The target is a DUF5659 domain-containing protein from Methanospirillum.

Target sequence: MNILKRKRTSKCTSGALVHEYTLSEPVDMSFIGLLGSFGSVEKKVMGDLVMFTFQKDEWFTLKGMSDDPIFYTTCQKSDSKAAEEFIDNLLTTYNNQQQEDGSGV

Starting minibinder sequence: SISLREVFRRLFRFLLSDEDDVEEFRKYVSLFKRLARESKDDDPEVRKMLVLAERFIELYLERRRRQ

Predicted starting complex, target first:
């Protein structure tokens, strides 16, 4: 899972930054489960659709849907670098977990 | 052709993003309602999407009014 596109969607005068991330593959339940190890996740389930809100402390929010390659992040402008670093670490952790399924040989 | 679920996902994206294209949002609302009406009457997934879509519409329009 890699970032294909990152686009700012918030207004320039807003105190908060909202970014749209487009991923190389859809968000799955493994990704949503991984978020729970970094912070709190609220989920609303409708059949096979899961809408989620992730919150890390008071400075970072990530929202999206299962089986959708797009999620949205919210943070303050001063936290922009930390948000990018967190997302990179999150994706690295997710990718490493996906590779470890073959470790029994 | 665009599916009801895909239109629903696009409505949710309008709410999650800070996009202010209200005319485009209203077009997707109209499309969603039309496709939902053309769906099977007793589909519980369609009913749940209708309930959530009404909440998304209210929240989106409320946010636009504050701006």
């Amino acid at each position: 899972m890699n970032i294909l596109k990152r686009k700012r969607t918030s207004k320039c005068t807003s105190g908060a930054l909202v970014h749209e991330y487009t991923l190389s593959e859809p968000v799955d339940m493994s990704f949503i489960g991984l978020l729970g190890s970094f912070g709190s996740v609220e989920k609303k389930v409708m059949g096979d659709l899961v809408m989620f809100t992730f919150q890390k402390d008071e400075w970072f929010t990530l929202k999206g849907m299962s089986d959708d390659p797009i999620f949205y992040t919210t943070c303050q402008k001063s936290d922009s670098k930390a948000a990018e670093e967190f997302i990179d670490n999150l994706l690295t952790t997710y990718n490493n977990q996906q590779q470890e399924d073959g470790s029994g040989v | 052709s665009i599916s009801l679920r895909e239109v629903f996902r696009r409505l949710f994206r309008f709410l999650l993003s800070d996009e202010d294209d209200v005319e485009e949002f209203r077009k997707y609302v109209s499309l969603f309602k039309r496709l939902a009406r053309e769906s099977k009457d007793d589909d519980p997934e369609v009913r749940k999407m209708l309930v959530l879509a009404e909440r998304f519409i209210e929240l989106y329009l409320e946010r636009r009014r504050r701006q």

All structures and outcomes here are computed predictions, and none has been checked by experiment.

## Round 1: Positions 48, 52 and 59

Q: In the binder's third helix, Lys48 and Leu52 both rest on target Met46, while Leu59 has no lasting target contact. What does Lys48→Gln/Leu52→Gln/Leu59→Glu do?

A: The modelled interaction gets stronger, and this design becomes the incumbent. Both glutamines keep the Met46 contact, Gln52 also reaches target Lys44, and Glu59 stays free. Binder Phe8 now meets target Met51, and binder Ser17 forms a backbone hydrogen bond to target Thr9. Glutamine may suit a partly exposed edge, covering methionine while leaving a polar tip in water, but no single edit can be credited.

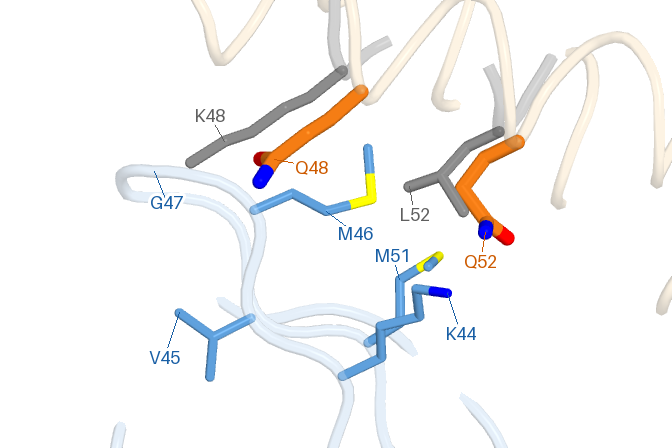
Leu52→Gln and Lys48→Gln near target Lys44, Met46 and Met51, with old side chains in gray, new ones in orange and target residues in blue. The close-ups each come from a single predicted structure, whose polar contacts are dashed; the text follows the consensus of the predictions, so the two can differ.

## Round 2: Position 5

Q: Arg5, in the binder's first helix, lies against target Asp48. How does Arg5→Tyr fare?

A: It is predicted to be harmful, so Arg5 stays. Tyrosine only grazes target Met46 and Leu49. A flexible, positive side chain probably suits this acidic loop better than a neutral ring.

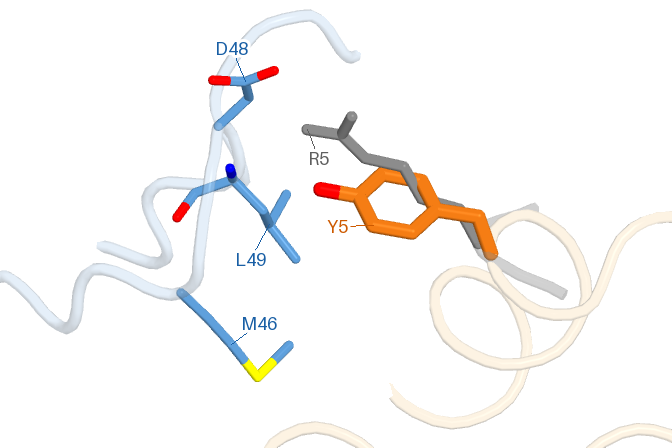
Arg5→Tyr beside target Met46, Asp48 and Leu49.

## Round 3: Position 16

Q: Leu16, further along the first helix, contacts target Lys63 and Tyr72. What follows from Leu16→Ala?

A: This edit is expected to enhance affinity and joins the incumbent. Alanine retains only Tyr72, but binder Phe12 gains target Lys63 and Gly64. Binder Phe8 trades target Met51 for Met65, and binder Gln52 leaves target Lys44. The smaller side chain may let the helix settle closer to the target's strands.

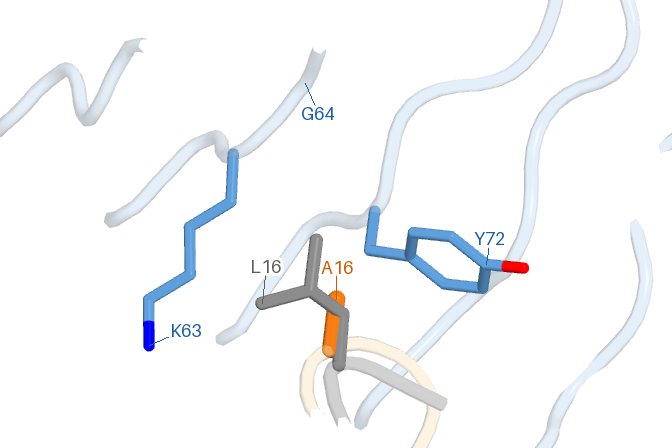
Leu16→Ala with target Lys63, Gly64 and Tyr72.

## Round 4: Position 45

Q: Glu45, in the third helix, touches target Met46 and Gly47 and hydrogen-bonds to the backbone of target Asp48, close to that residue's negative charge. What is the effect of Glu45→Gln?

A: The result is a predicted gain, and Gln45 is carried forward. It hydrogen-bonds to Asp48 and to the Met46 backbone. Binder Phe8 regains target Met51, although binder Met49 leaves target Met46. The amide likely removes charge repulsion while adding a hydrogen-bond donor of nearly the same shape.

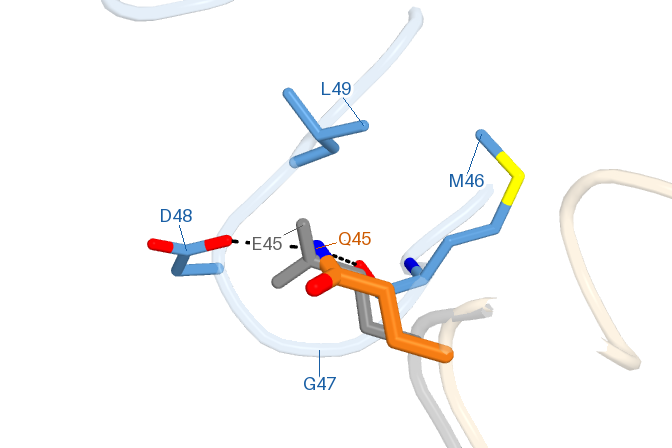
Glu45→Gln beside target Met46, Gly47 and Asp48.

## Round 5: Positions 12, 17 and 18

Q: Binder Phe12 sits on target Met51, Lys63, Gly64 and Met65. Binder Ser17 touches target Thr9 and Tyr72, and Asp18, in the following loop, touches target Val18. What happens with Phe12→Glu/Ser17→Asn/Asp18→Leu?

A: A large loss is predicted, and the incumbent stands. The variant cannot be placed reliably on the target, so its contacts are unknown. Putting a carboxylate on a methionine-rich patch is a plausible cause, though the other edits may contribute.

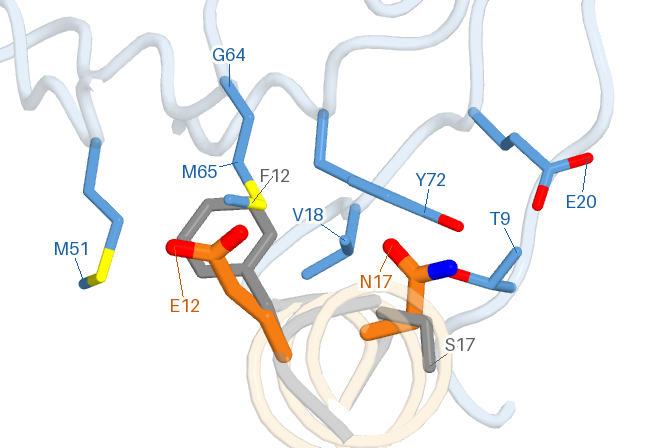
Phe12→Glu and Ser17→Asn laid onto the incumbent's pose, near target Thr9, Met51, Met65 and Tyr72.

## Round 6: Position 12

Q: The ring of binder Phe12 spans target Met51 and the stretch from Lys63 to Met65. What does Phe12→Met do alone?

A: It is expected to reduce affinity sharply and is dropped. Methionine keeps only Gly64 and Met65. Binder Arg9 swaps its salt bridge with target Asp68 for a hydrogen bond to the target Asp67 backbone, and binder Met49 loses target Leu49. Being hydrophobic seems insufficient here: a broad, flat ring probably covers the surface over glycine better than a thin chain.

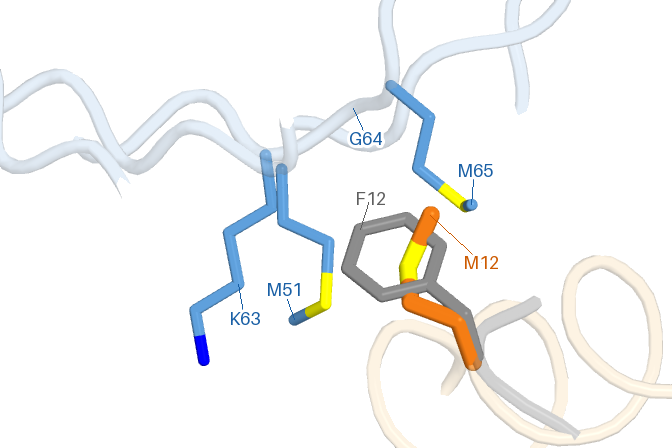
Phe12→Met with target Met51, Lys63, Gly64 and Met65.

## Round 7: Positions 12, 13 and 56

Q: Binder Phe12 and the third helix's Phe56 both touch target Met51. Binder Arg13 forms a salt bridge with target Asp68 and leans on target Tyr72. How does Phe12→Leu/Arg13→Glu/Phe56→Val fare?

A: The modelled interaction gets much weaker, leaving the incumbent in place. No dependable binding mode emerges. Shrinking both rings could uncover Met51, and glutamate could repel Asp68, but these effects cannot be separated.

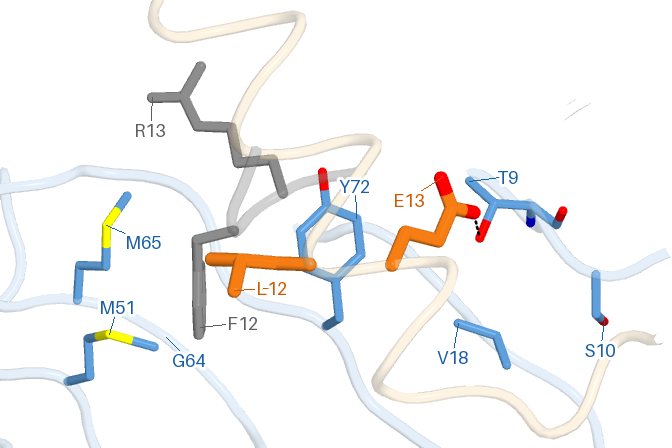
Phe12→Leu and Arg13→Glu near target Met51, Gly64, Met65 and Tyr72.

## Round 8: Positions 5, 17 and 45

Q: In the incumbent, Arg5 forms a salt bridge with target Asp48 and touches target Leu49. Binder Gln45 bonds to Asp48 and the target Met46 backbone, and binder Ser17 meets target Thr9 and Tyr72. What comes of Arg5→Asn/Ser17→Thr/Gln45→Arg?

A: The combination is predicted to be very harmful and is set aside. Its position on the target is uncertain. Both partners of Asp48 change at once, and threonine's branch may crowd position 17, so several explanations remain open.

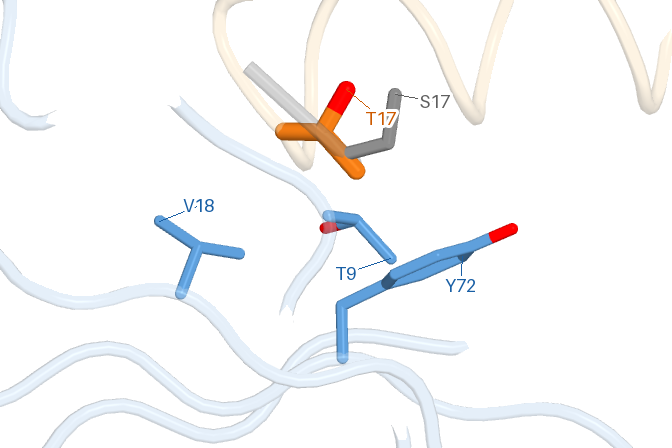
Ser17→Thr near target Thr9, Val18 and Tyr72.

## Round 9: Positions 12, 16 and 49

Q: Binder Phe12 covers the patch around target Gly64, binder Ala16 touches target Tyr72, and Met49 in the third helix touches target Leu49. What does Phe12→Leu/Ala16→Ile/Met49→Phe do?

A: Predicted affinity falls steeply, and none of these edits is kept. The binder shifts: Leu12 lies on target Met46, Leu49, Met51 and Met65, Ile16 takes over the former Phe12 site while still touching Tyr72, and Phe49 meets target Met46 and Gly47. Binder Arg5 and Arg9 gain salt bridges with target Asp67, but binder Phe8 loses Met51 and Met65, and binder Arg13 loses Tyr72. The new contacts apparently do not make up for the original fit.

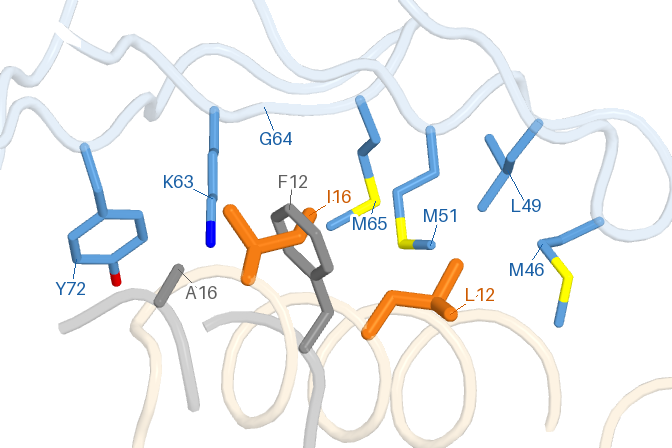
Phe12→Leu and Ala16→Ile with target Met46, Met51, Gly64, Met65 and Tyr72.

## Round 10: Positions 5, 16 and 19

Q: Binder Arg5 pairs with target Asp48, binder Ala16 rests on target Tyr72, and Glu19 in the binder's loop just brushes target Thr9. What is the effect of Arg5→Gln/Ala16→Asp/Glu19→Asp?

A: This is a large predicted loss, so the incumbent remains. The complex has no convincing modelled arrangement. Removing the Arg5 charge and pressing an aspartate against an aromatic ring are both possible causes.

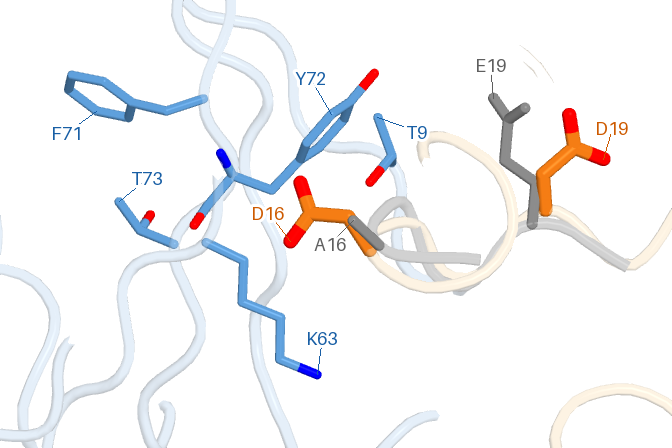
Ala16→Asp and Glu19→Asp laid onto the incumbent's pose, near target Thr9, Lys63 and Tyr72.

## Round 11: Position 17

Q: Ser17 ends the binder's first helix, touching target Thr9 and Tyr72 and making a backbone hydrogen bond to Thr9. What follows from Ser17→His?

A: The modelled interaction gets far weaker, and serine stays. Histidine still touches both residues, but the hydrogen bond disappears. Binder Asp18 also loses target Val18, and binder Met49 loses target Leu49. A larger side chain probably keeps the binder's backbone from approaching Thr9 closely.

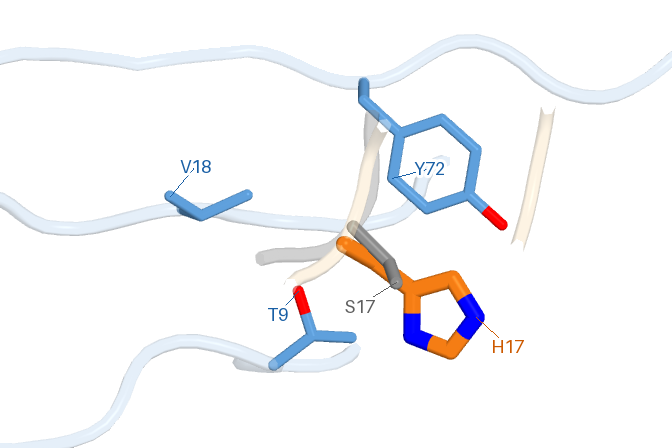
Ser17→His with target Thr9, Val18 and Tyr72.

## Round 12: Positions 16, 17 and 55

Q: Binder Ala16 and Ser17 both contact target Tyr72, with Ser17 also bonded to target Thr9. In the third helix, Arg55 sits near the like charge of target Lys44. How does Ala16→Ser/Ser17→Asn/Arg55→His fare?

A: These edits are expected to reduce affinity greatly and are discarded. Ser16 keeps Tyr72, Asn17 keeps its neighbours without the Thr9 hydrogen bond, and His55 has no stable partner. Binder Arg9 gains a bond to the target Asp67 backbone and binder Asp18 meets target Ser10, while binder Met49 loses target Leu49. The resemblance to round 11 suggests that position 17 contributes, without proving it.

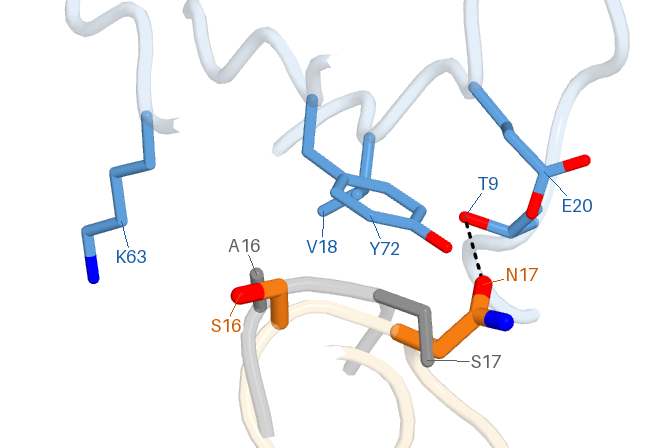
Ser17→Asn and Ala16→Ser near target Thr9, Lys63 and Tyr72.

## Round 13: Position 13

Q: Binder Arg13 reaches from the first helix to pair with target Asp68 and lie against target Tyr72. What does Arg13→Leu do?

A: It is predicted to be severely harmful, and Arg13 is retained. This single edit leaves the binder without a reliable placement. Leucine offers a nonpolar surface but lacks arginine's reach and charge, which suggests that the salt bridge helps anchor the helix.

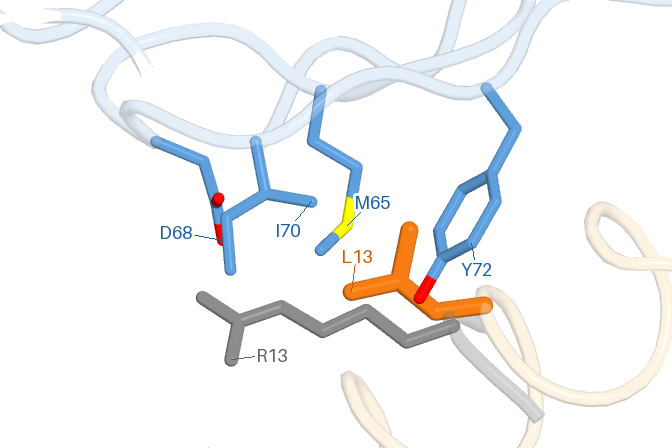
Arg13→Leu near target Met65, Asp68, Ile70 and Tyr72.

## Round 14: Positions 5, 12 and 48

Q: Binder Arg5 pairs with target Asp48, and binder Phe12 covers target Met51 and Lys63 to Met65. Binder Gln48 touches target Met46 and bonds to the target Gly47 backbone. What happens with Arg5→Tyr/Phe12→Tyr/Gln48→Lys?

A: A large predicted loss leaves the incumbent unchanged. Tyr5 and Lys48 only skim the target, with the salt bridge and Gly47 bond gone. Tyr12 gains a hydrogen bond to the target Phe52 backbone but loses Lys63. Binder Phe8 loses target Met46 and Met65, and binder Arg9 no longer lies against target Asp68. Tyr5 was already unfavorable alone, so the effect of Tyr12 itself is unresolved.

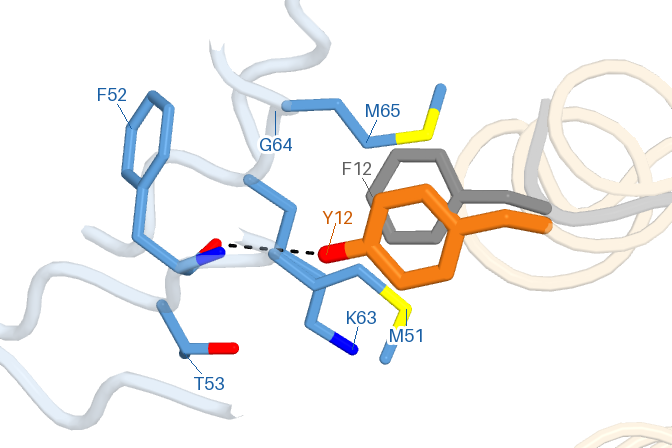
Phe12→Tyr with target Met51, Phe52, Lys63, Gly64 and Met65.

## Round 15: Position 45

Q: Binder Gln45 hydrogen-bonds to target Asp48 and the target Met46 backbone. What is the effect of Gln45→Phe?

A: The modelled interaction gets weaker, so glutamine stays. The ring lies on target Met46, Gly47 and Leu49 but cannot form those bonds, and binder Met49 loses Leu49. This turn seems to favor a neutral polar partner over extra hydrophobic contact.

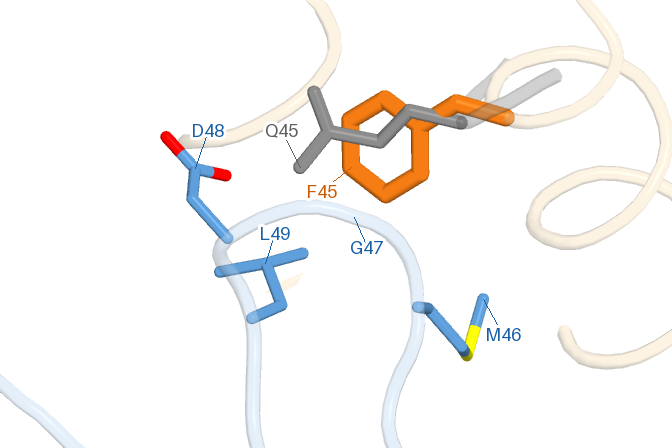
Gln45→Phe beside target Met46, Gly47, Asp48 and Leu49.

## Round 16: Positions 15 and 56

Q: Leu15 in the first helix has no persistent target contact, while Phe56 in the third rests on target Met51. What comes of Leu15→Val/Phe56→Leu?

A: The pair is predicted to be helpful and gives a new incumbent. Val15 remains off the target, and Leu56 keeps Met51. Binder Met49 regains target Met46, binder Gln52 regains target Lys44, and binder Glu59 forms a salt bridge with target Lys63. Smaller side chains may let the third helix sit closer, though neither edit is tested alone.

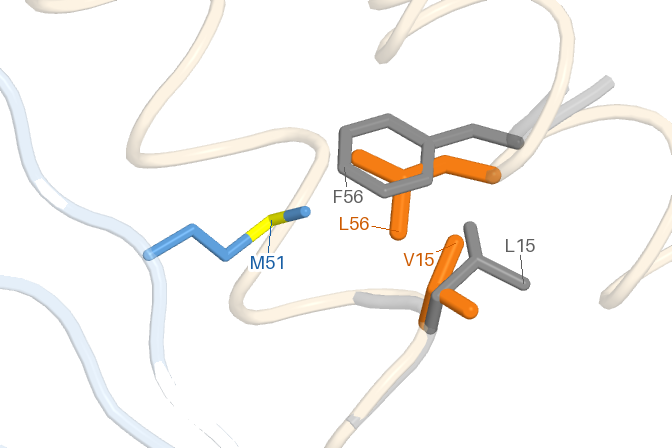
Phe56→Leu and Leu15→Val with target Met51.

## Round 17: Position 27

Q: Lys27, in the binder's second helix, makes no regular contact with the target. What does Lys27→Arg do?

A: It is predicted to be harmless, with no clear benefit, so the incumbent keeps lysine. Arginine also stays clear of the target, and exchanging positive residues away from the interface probably changes little.

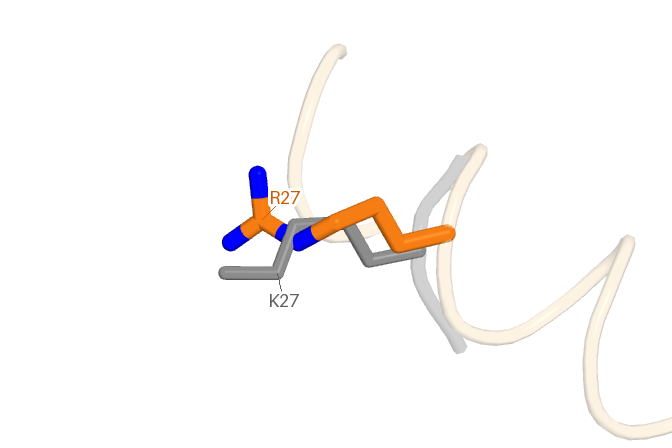
Lys27→Arg, with no target residue close enough to be drawn.

## What this target wants

The best design comes from round 16 and carries Leu15→Val/Leu16→Ala/Glu45→Gln/Lys48→Gln/Leu52→Gln/Phe56→Leu/Leu59→Glu. Its interface is confidently modelled, and its predicted binding is far better than the starting design's.

Final sequence: SISLREVFRRLFRFVASDEDDVEEFRKYVSLFKRLARESKDDDPQVRQMLVQAERLIEEYLERRRRQ

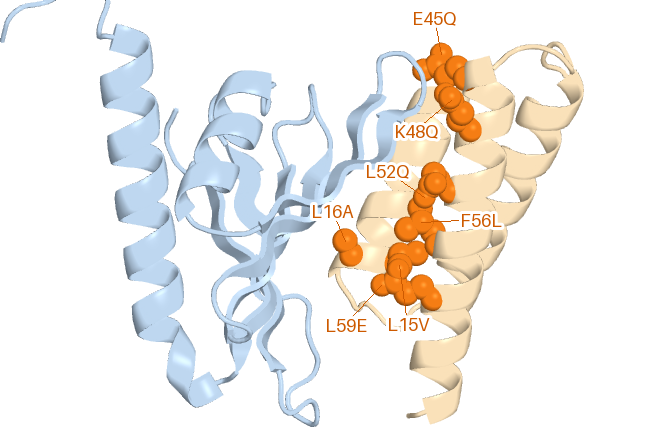
The final complex, with the target in pale blue, the binder in pale orange and side chains that differ from the start as orange spheres.

The predictions favor a first helix that lays Phe8 and Phe12 across the target's methionines, with Phe12 also covering target Gly64. Around them, binder Arg5, Arg9 and Arg13 meet the target's acidic loops at Asp48, Asp67 and Asp68. Binder positions 16 and 17 do best small, as alanine and serine, beside target Tyr72 and Thr9.

On the third helix, the predictions favor glutamine at 45 for hydrogen bonding. The best design also has glutamines at 48 and 52 along target Met46, leucine at 56 on target Met51, and glutamate at 59 facing target Lys63, although these were only introduced in combinations.

The predictions argue against a negative charge next to target Asp48, replacing binder Arg5 or Arg13 with uncharged bulk, trading the Phe12 ring for a thinner chain, enlarging positions 16 and 17, and exchanging the hydrogen bonds of Gln45 for hydrophobic contact.